User: The target is the N-terminal acetyltransferase NatA, and the binder is a 92-residue minibinder. How does the starting design sit?

Target: MNIRQATPDDLLNMQHCNLLCLPENYQMKYYFYHGLSWPQLSYIAEDDEKRIVGYVLAKMEEDPDDIPHGHITSLAVRRTYRRLGLAQKLMDQASRAMVECFGARYVSLHVRVSNRAALHLYENTLHFSKEDVEAKYYADGEDAFAMKRDLSNVAEMIAREKRDEPSRHQKSLPGSRRNKTS

Starting design: GRLERMLQGVNVEDIKDLAEDVAKASSDPVINKYELRQLEEFAKAILHLVKQQLKDPNVSPERRALLTQARDALKAFLAGDSGPLMEFAANN

Structure prediction before any mutation:
Amino acid sequence: MNIRQATPDDLLNMQHCNLLCLPENYQMKYYFYHGLSWPQLSYIAEDDEKRIVGYVLAKMEEDPDDIPHGHITSLAVRRTYRRLGLAQKLMDQASRAMVECFGARYVSLHVRVSNRAALHLYENTLHFSKEDVEAKYYADGEDAFAMKRDLSNVAEMIAREKRDEPSRHQKSLPGSRRNKTS
Amino acid sequence: GRLERMLQGVNVEDIKDLAEDVAKASSDPVINKYELRQLEEFAKAILHLVKQQLKDPNVSPERRALLTQARDALKAFLAGDSGPLMEFAANN
């Protein structure tokens, strides 16, 4: 089982795995532009035969009145590959990339209020919290929970990894000036 | 093909298709609320890529003008005014 960043060719192959659930009239175009716009935030899980068994698509939200944050557009794992921790691994890769590449402070998503399995995953395994209920969010009129996860722990983990490299410094007060801003 | 064009960046045909889909969905925005939301998310993704391509100093003047019009049309649509998007599609 291998988890890697998605490429544009992978977005085509995801259709063959029946992992897509968006309406057909703009489904592939959306995924292609999504992958081109935030290539760093898309990951796949593949088996030993290079078949896609799961994926995550994520983006950065562009809201000038809010702090930098990401959004999970789609997360899927094939039923026969569930309970292997793949959803968590995919989300961990996307969340790390959101912090490293874009300085994301939190990540959000929407989920059907009736989807108990996904709610359990997001709350208990992935540590998302319910922030709001958006009425009639889905096409059939079902409400969504708007869910949010703070990424400060991910940012701290990355900072610790950088301190353990050869460029690590003992005094920490000027360390914020040593962060790369380019 | 369409894939090859998308791999090379933003193309006008996809923005024209977006405008067409927005016009259809706007005929009943209550019934099509979810579809309109999905079209807005599609517009955000295109807009992000348009902004990235406008940062390339090697873009031709003709391509830069097209991308600027696309940027302004998509921004207007996301602010609630689809008129510039419809005009962009009609003129290109």

Advisor: None of these binders has been made or tested, so structures and outcomes alike are computed. The binder's first helix lies against target Pro8, Lys29, Phe32 and Tyr33. From the second helix, Asp14 forms a salt bridge with target Lys29 and a hydrogen bond with target Tyr33. The third helix supplies most of the interface, covering target Tyr26, Tyr30, Tyr33, Ser37 and Trp38 and reaching the target loop around Tyr137.

User: Give me a call on the binder edit Leu7Lys: keep, cut, or indifferent?

Advisor: Keep; predicted binding improves. Leu7, in the first helix, rests against target Pro8. Lysine preserves that contact and adds a salt bridge to target Asp9, which probably explains the gain. This candidate becomes the best design so far, and edits are always made on, and compared with, whichever design holds that place.

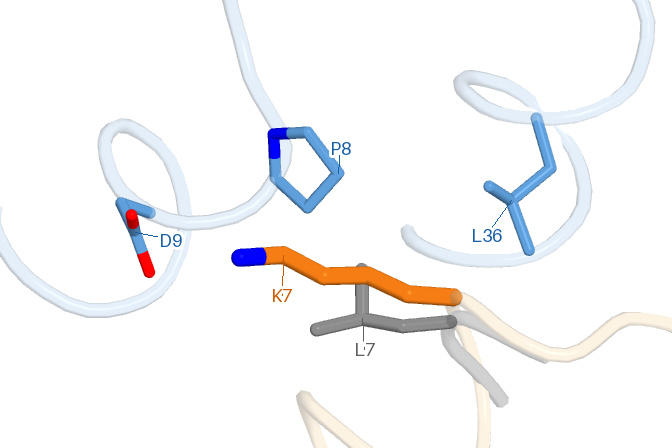
Leu7Lys with target Pro8, Asp9 and Leu36, showing the old side chain in gray, the new one in orange and target residues in blue. These views use one predicted model apiece and draw its polar contacts as dashes; the text counts only contacts that most of the models share.

User: Is Gln52Phe likely to make the binder stickier toward the target?

Advisor: No, it is predicted to be far less sticky. Gln52, in the third helix, only grazes target Leu36 and Ser37, and phenylalanine finds no lasting contact. The rigid ring may fit poorly here, but the contacts do not explain so large a loss. The edit is dropped.

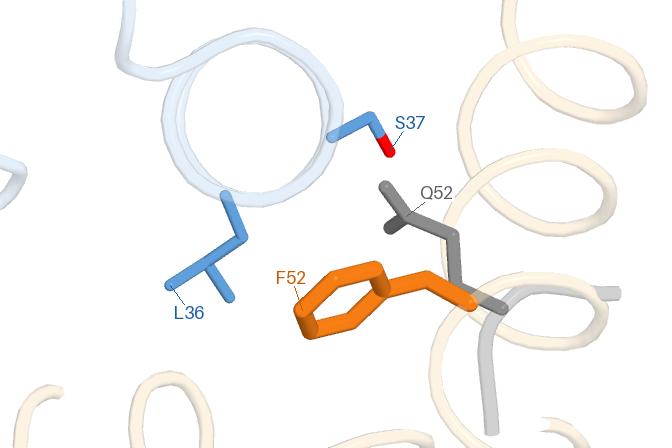
Gln52Phe beside target Leu36 and Ser37.

User: Rate Met6Val/Phe42Ser/Ala45Arg as a modification.

Advisor: Very harmful to predicted binding, so it is discarded. In the first helix, Val6 retains methionine's contact with target Phe32 but loses target Tyr33. In the third, Ser42 gives up all of phenylalanine's packing against target Lys29, Tyr30 and Tyr33. Arg45 replaces an alanine tucked against target Tyr30, Tyr33 and Trp38, and brings a positive charge near target Lys29. The binder shifts, and its Lys7 and Asp14 lose their salt bridges. Lost packing, crowding and repulsion could all contribute.

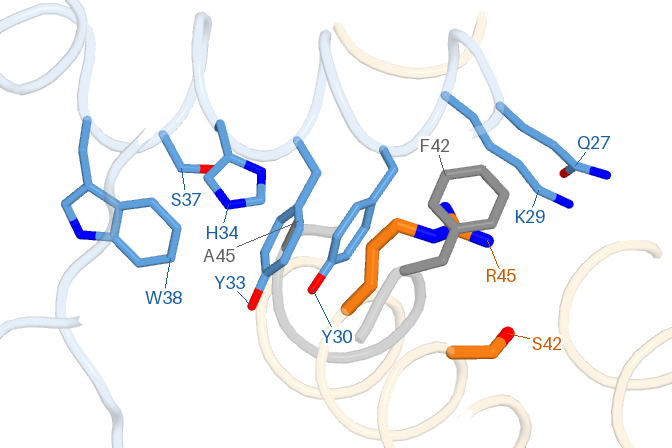
Ala45Arg and Phe42Ser among target Lys29, Tyr30, Tyr33, Ser37 and Trp38.

User: How does Glu41Arg/Ala45Leu/Leu49Lys change affinity for the target?

Advisor: It sharply lowers predicted affinity and is not kept. No reliable pose emerges, so only the old contacts of these third-helix residues offer clues. Glu41 pairs with target Lys59, which arginine might repel. Ala45 sits among target aromatic rings that may leave little room for leucine. Leu49 lies on target Tyr33 and Leu36, a nonpolar patch probably ill suited to a charge.

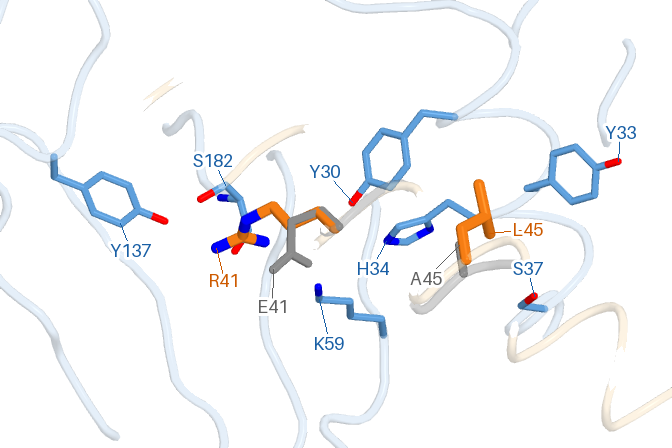
Glu41Arg and Ala45Leu laid onto the earlier design's pose, near target Tyr30, Tyr33, Ser37 and Lys59.

User: Does Met6Leu/His48Gln help or hurt?

Advisor: It helps predicted binding, and both edits carry forward. Leu6 touches target Phe32 and Tyr33, as methionine does. Gln48, in the third helix, stays against target Ser37 and Trp38 but loses histidine's hydrogen bonds to the target's Ser37 backbone and Glu62. These contacts do not explain the gain, and neither edit can take the credit alone.

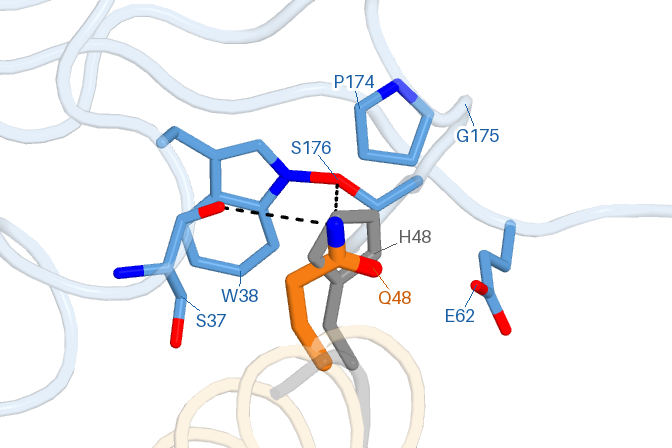
His48Gln next to target Ser37, Trp38 and Glu62.

User: What is your call on Asp14Glu: keep, cut, or indifferent?

Advisor: Cut; modelled binding worsens greatly. Glutamate keeps the salt bridge to target Lys29 and still touches target Tyr33, but loses aspartate's hydrogen bond to that tyrosine. The backbone hydrogen bond from binder Asn11 to the same tyrosine also goes. With the charge unchanged, the extra carbon probably upsets the local geometry.

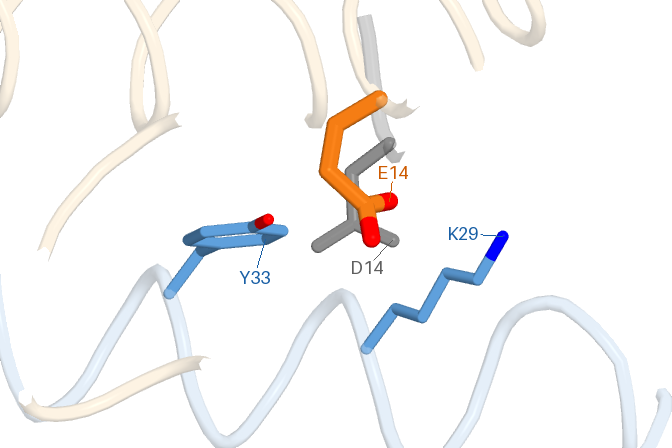
Asp14Glu with target Lys29 and Tyr33.

User: Is Leu6Tyr/Lys44Gln/Ala45Leu likely to make the binder stickier?

Advisor: No, it is expected to be much less sticky, and it is set aside. The candidate cannot be placed with confidence. It removes binder Lys44's positive charge from beside target Lys59, which looks favorable, but enlarges binder residues 6 and 45, both already touching target Tyr33. Crowding is a plausible cause.

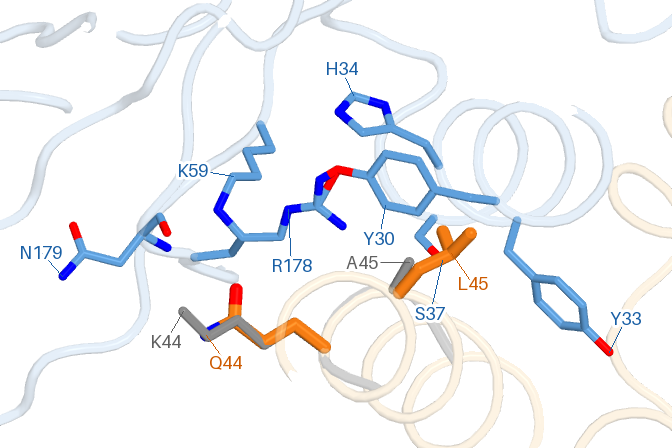
Ala45Leu and Lys44Gln laid onto the earlier design's pose, with target Tyr30, Tyr33, Ser37 and Lys59.

User: Rate Gln38Glu for its effect on binding.

Advisor: Strongly harmful, by the prediction, so glutamine stays. Gln38, in the third helix, leans on target Tyr26, and with glutamate there is no dependable pose. The two side chains are nearly the same size, which suggests that the negative charge or the lost amide is the problem.

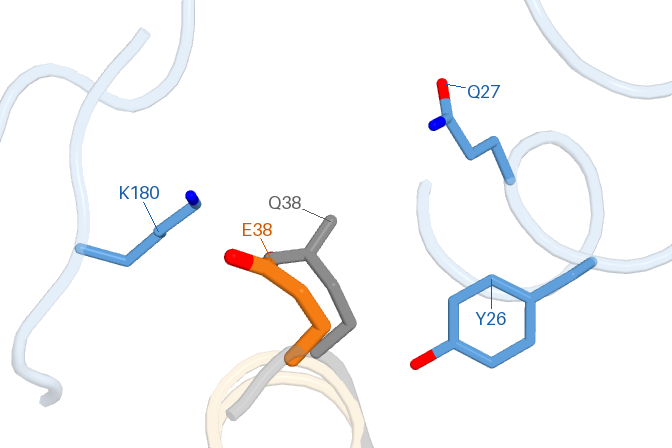
Gln38Glu laid onto the earlier design's pose, beside target Tyr26, Gln27 and Lys180.

User: How does Arg37Lys/Glu41Gln/Gln48His change affinity?

Advisor: Computed affinity falls a long way, and these third-helix edits are dropped. Lys37 still touches target Tyr137 but lacks arginine's hydrogen bond to its backbone. Gln41 trades the salt bridge with target Lys59 for a hydrogen bond. His48 adds hydrogen bonds to target Ser37, Trp38 and Glu62 without rescuing the candidate. The changes at binder positions 37 and 41 may be costly, though neither is isolated.

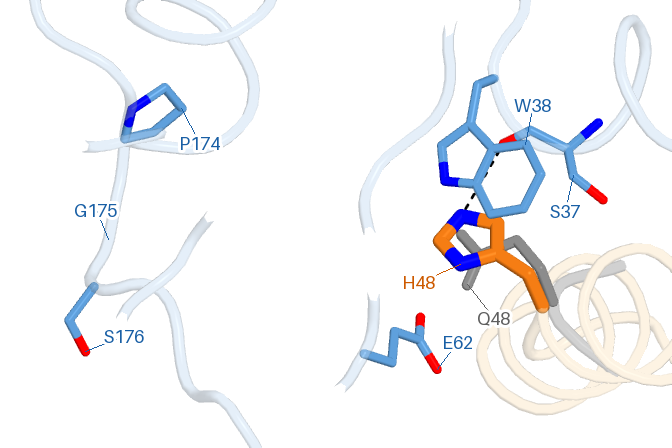
Gln48His with target Ser37, Trp38 and Glu62.

User: Does Arg2Ile/Gln48His help or hurt?

Advisor: It hurts predicted binding badly and is not kept. In the first helix, Ile2 rests on target Phe32 as arginine does, while binder His48 regains a hydrogen bond to the backbone of target Ser37. Elsewhere, binder Leu6 leaves target Phe32, binder Asn11 loses its bond to target Tyr33, and binder Asp14 loses its salt bridge to target Lys29. These indirect losses may matter, but cannot be pinned on either edit.

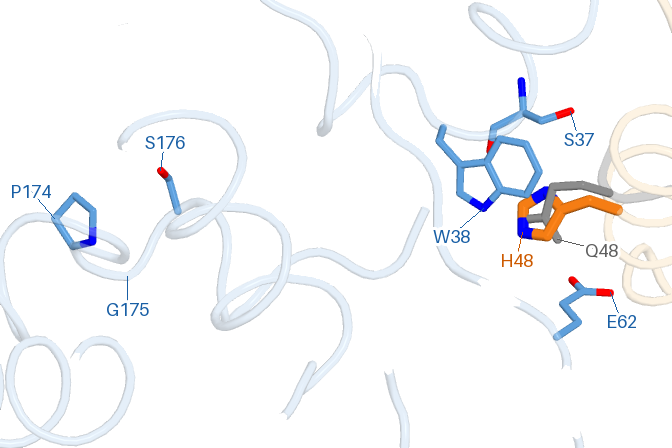
Gln48His near target Ser37, Trp38, Glu62 and Pro174.

User: Keep, cut, or indifferent on Arg2Glu?

Advisor: Keep; modelled binding improves, making this the best design so far. Glu2 holds on to target Phe32 and adds a salt bridge with target Lys29, which arginine cannot make. Matching that charge probably drives the gain. The Asn11 hydrogen bond and Asp14 salt bridge of the binder disappear here too, so neither seems indispensable.

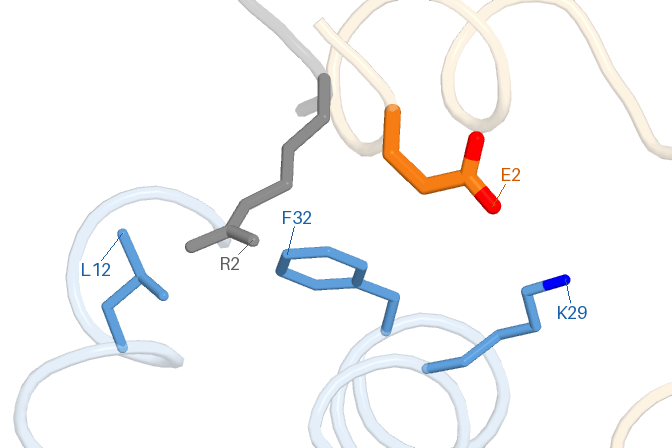
Arg2Glu with target Leu12, Lys29 and Phe32.

User: Is Gln38Glu/Glu40Lys likely to make the binder stickier?

Advisor: No, predicted binding is far weaker, and both edits are dropped. Beforehand, binder Gln38 only brushes target Tyr26, and Glu40 on the same helix has no stable target contact. Afterward, no trustworthy pose is found. Such slight contacts explain little, but the result agrees with Gln38Glu alone.

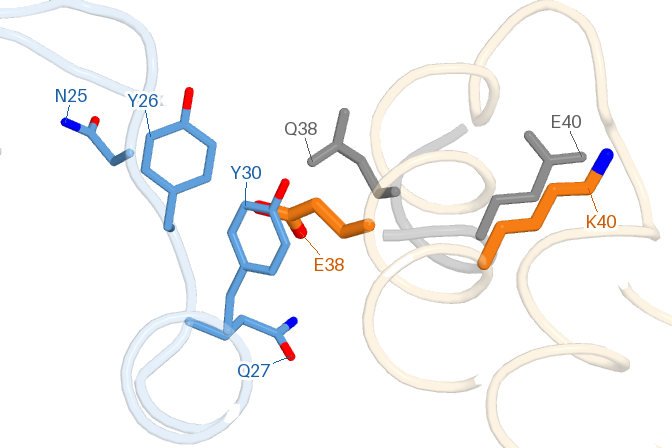
Gln38Glu and Glu40Lys near target Asn25, Tyr26, Gln27 and Tyr30.

User: Rate Gln38Glu/Leu49Tyr as a modification.

Advisor: Very harmful to computed binding, so it is discarded. Binder Leu49 lies against target Tyr33, Leu36 and Ser37, but the candidate's pose is too uncertain to show what tyrosine does there. Since Gln38Glu is damaging by itself, this says little about Leu49Tyr.

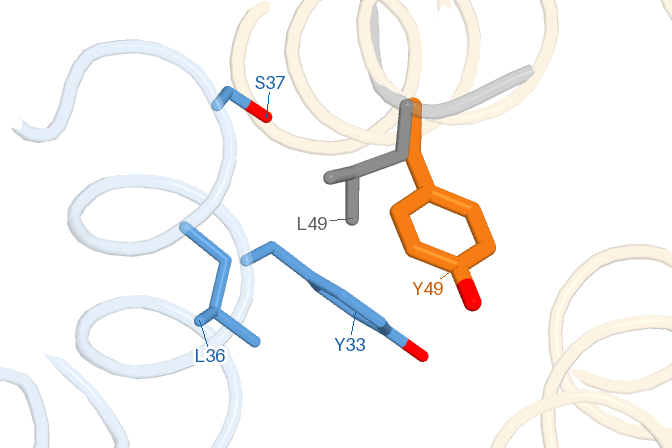
Leu49Tyr laid onto the earlier design's pose, with target Tyr33, Leu36 and Ser37.

User: How does Leu3Ile/Leu49Val change affinity?

Advisor: It is predicted to lower it greatly, so both leucines stay. Leu3, in the first helix, touches target Pro8 and Phe32, and binder Leu49 covers the patch around target Tyr33. The candidate has no reliable pose. Both replacements branch next to the backbone, which changes their reach and suits helices less well, so packing or helix stability may suffer.

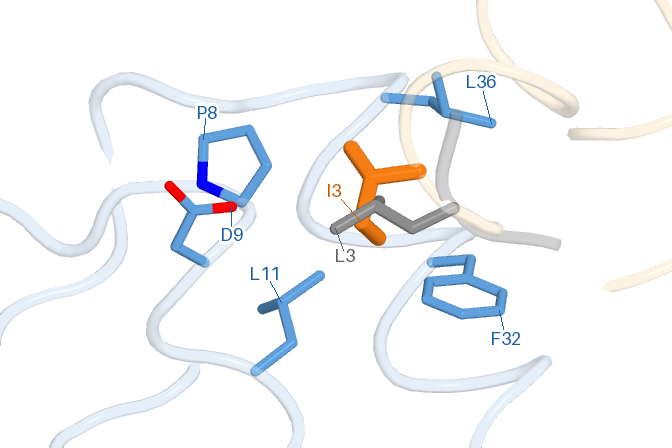
Leu3Ile among target Pro8, Asp9, Phe32 and Leu36.

User: Does Ser26Glu/Leu49Tyr/Gln52Leu help or hurt?

Advisor: It helps predicted binding, and all three edits are kept. Binder Tyr49 retains leucine's packing against target Tyr33 and Leu36 and adds a backbone hydrogen bond with target Ser37. Binder Leu52 settles against that serine, where glutamine has no lasting contact; perhaps leucine fits where the larger phenylalanine does not. Position 26, in the second helix, has no stable target contact before or after. Binder Asn11 and Asp14 also recover their bonds to target Tyr33 and Lys29. A better fit around target Ser37 is plausible, though no edit is isolated.

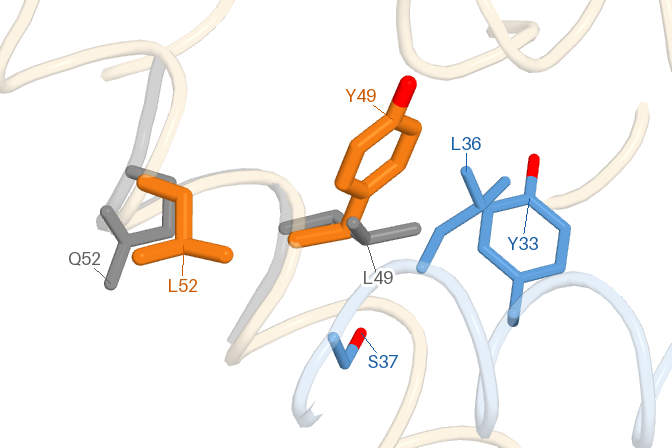
Leu49Tyr and Gln52Leu beside target Tyr33, Leu36 and Ser37.

User: Which design is best overall, and what does this target want from a binder?

Advisor: That last candidate is best, with predicted binding far better than the starting design's. It carries Arg2Glu/Met6Leu/Leu7Lys/Ser26Glu/His48Gln/Leu49Tyr/Gln52Leu.

Final design: GELERLKQGVNVEDIKDLAEDVAKAESDPVINKYELRQLEEFAKAILQYVKLQLKDPNVSPERRALLTQARDALKAFLAGDSGPLMEFAANN

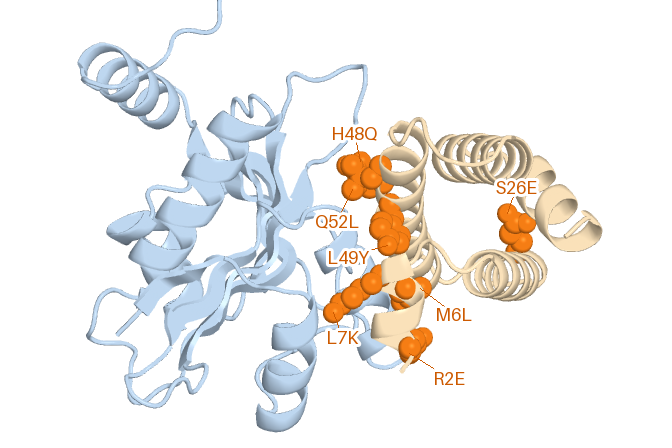
The whole final complex, with the target in pale blue, the binder in pale orange and side chains that differ from the start as orange spheres.

The predictions favor nonpolar and aromatic cover for the target helix bearing Tyr30, Phe32 and Tyr33, supplied by binder Leu3, Leu6, Phe42, Ile46 and Tyr49, with a small alanine at 45. Binder Gln48 and Leu52 extend the interface over target Ser37. The evidence for these positions comes from contacts and combined edits.

Around that core, they favor complementary charges. Single edits support glutamate at binder position 2 for target Lys29, lysine at 7 for target Asp9, and the short aspartate at 14 for target Lys29 and Tyr33. Less directly, the results support keeping binder Glu41 against target Lys59 and binder Arg37 against the backbone of target Tyr137.

In the binder, the predictions argue most clearly against glutamate at 14 or 38 and phenylalanine at 52. More tentatively, they disfavor bulk at 45, losing the ring at 42, positive charge at 41 or 49, and side chains branched next to the backbone at 3 and 49.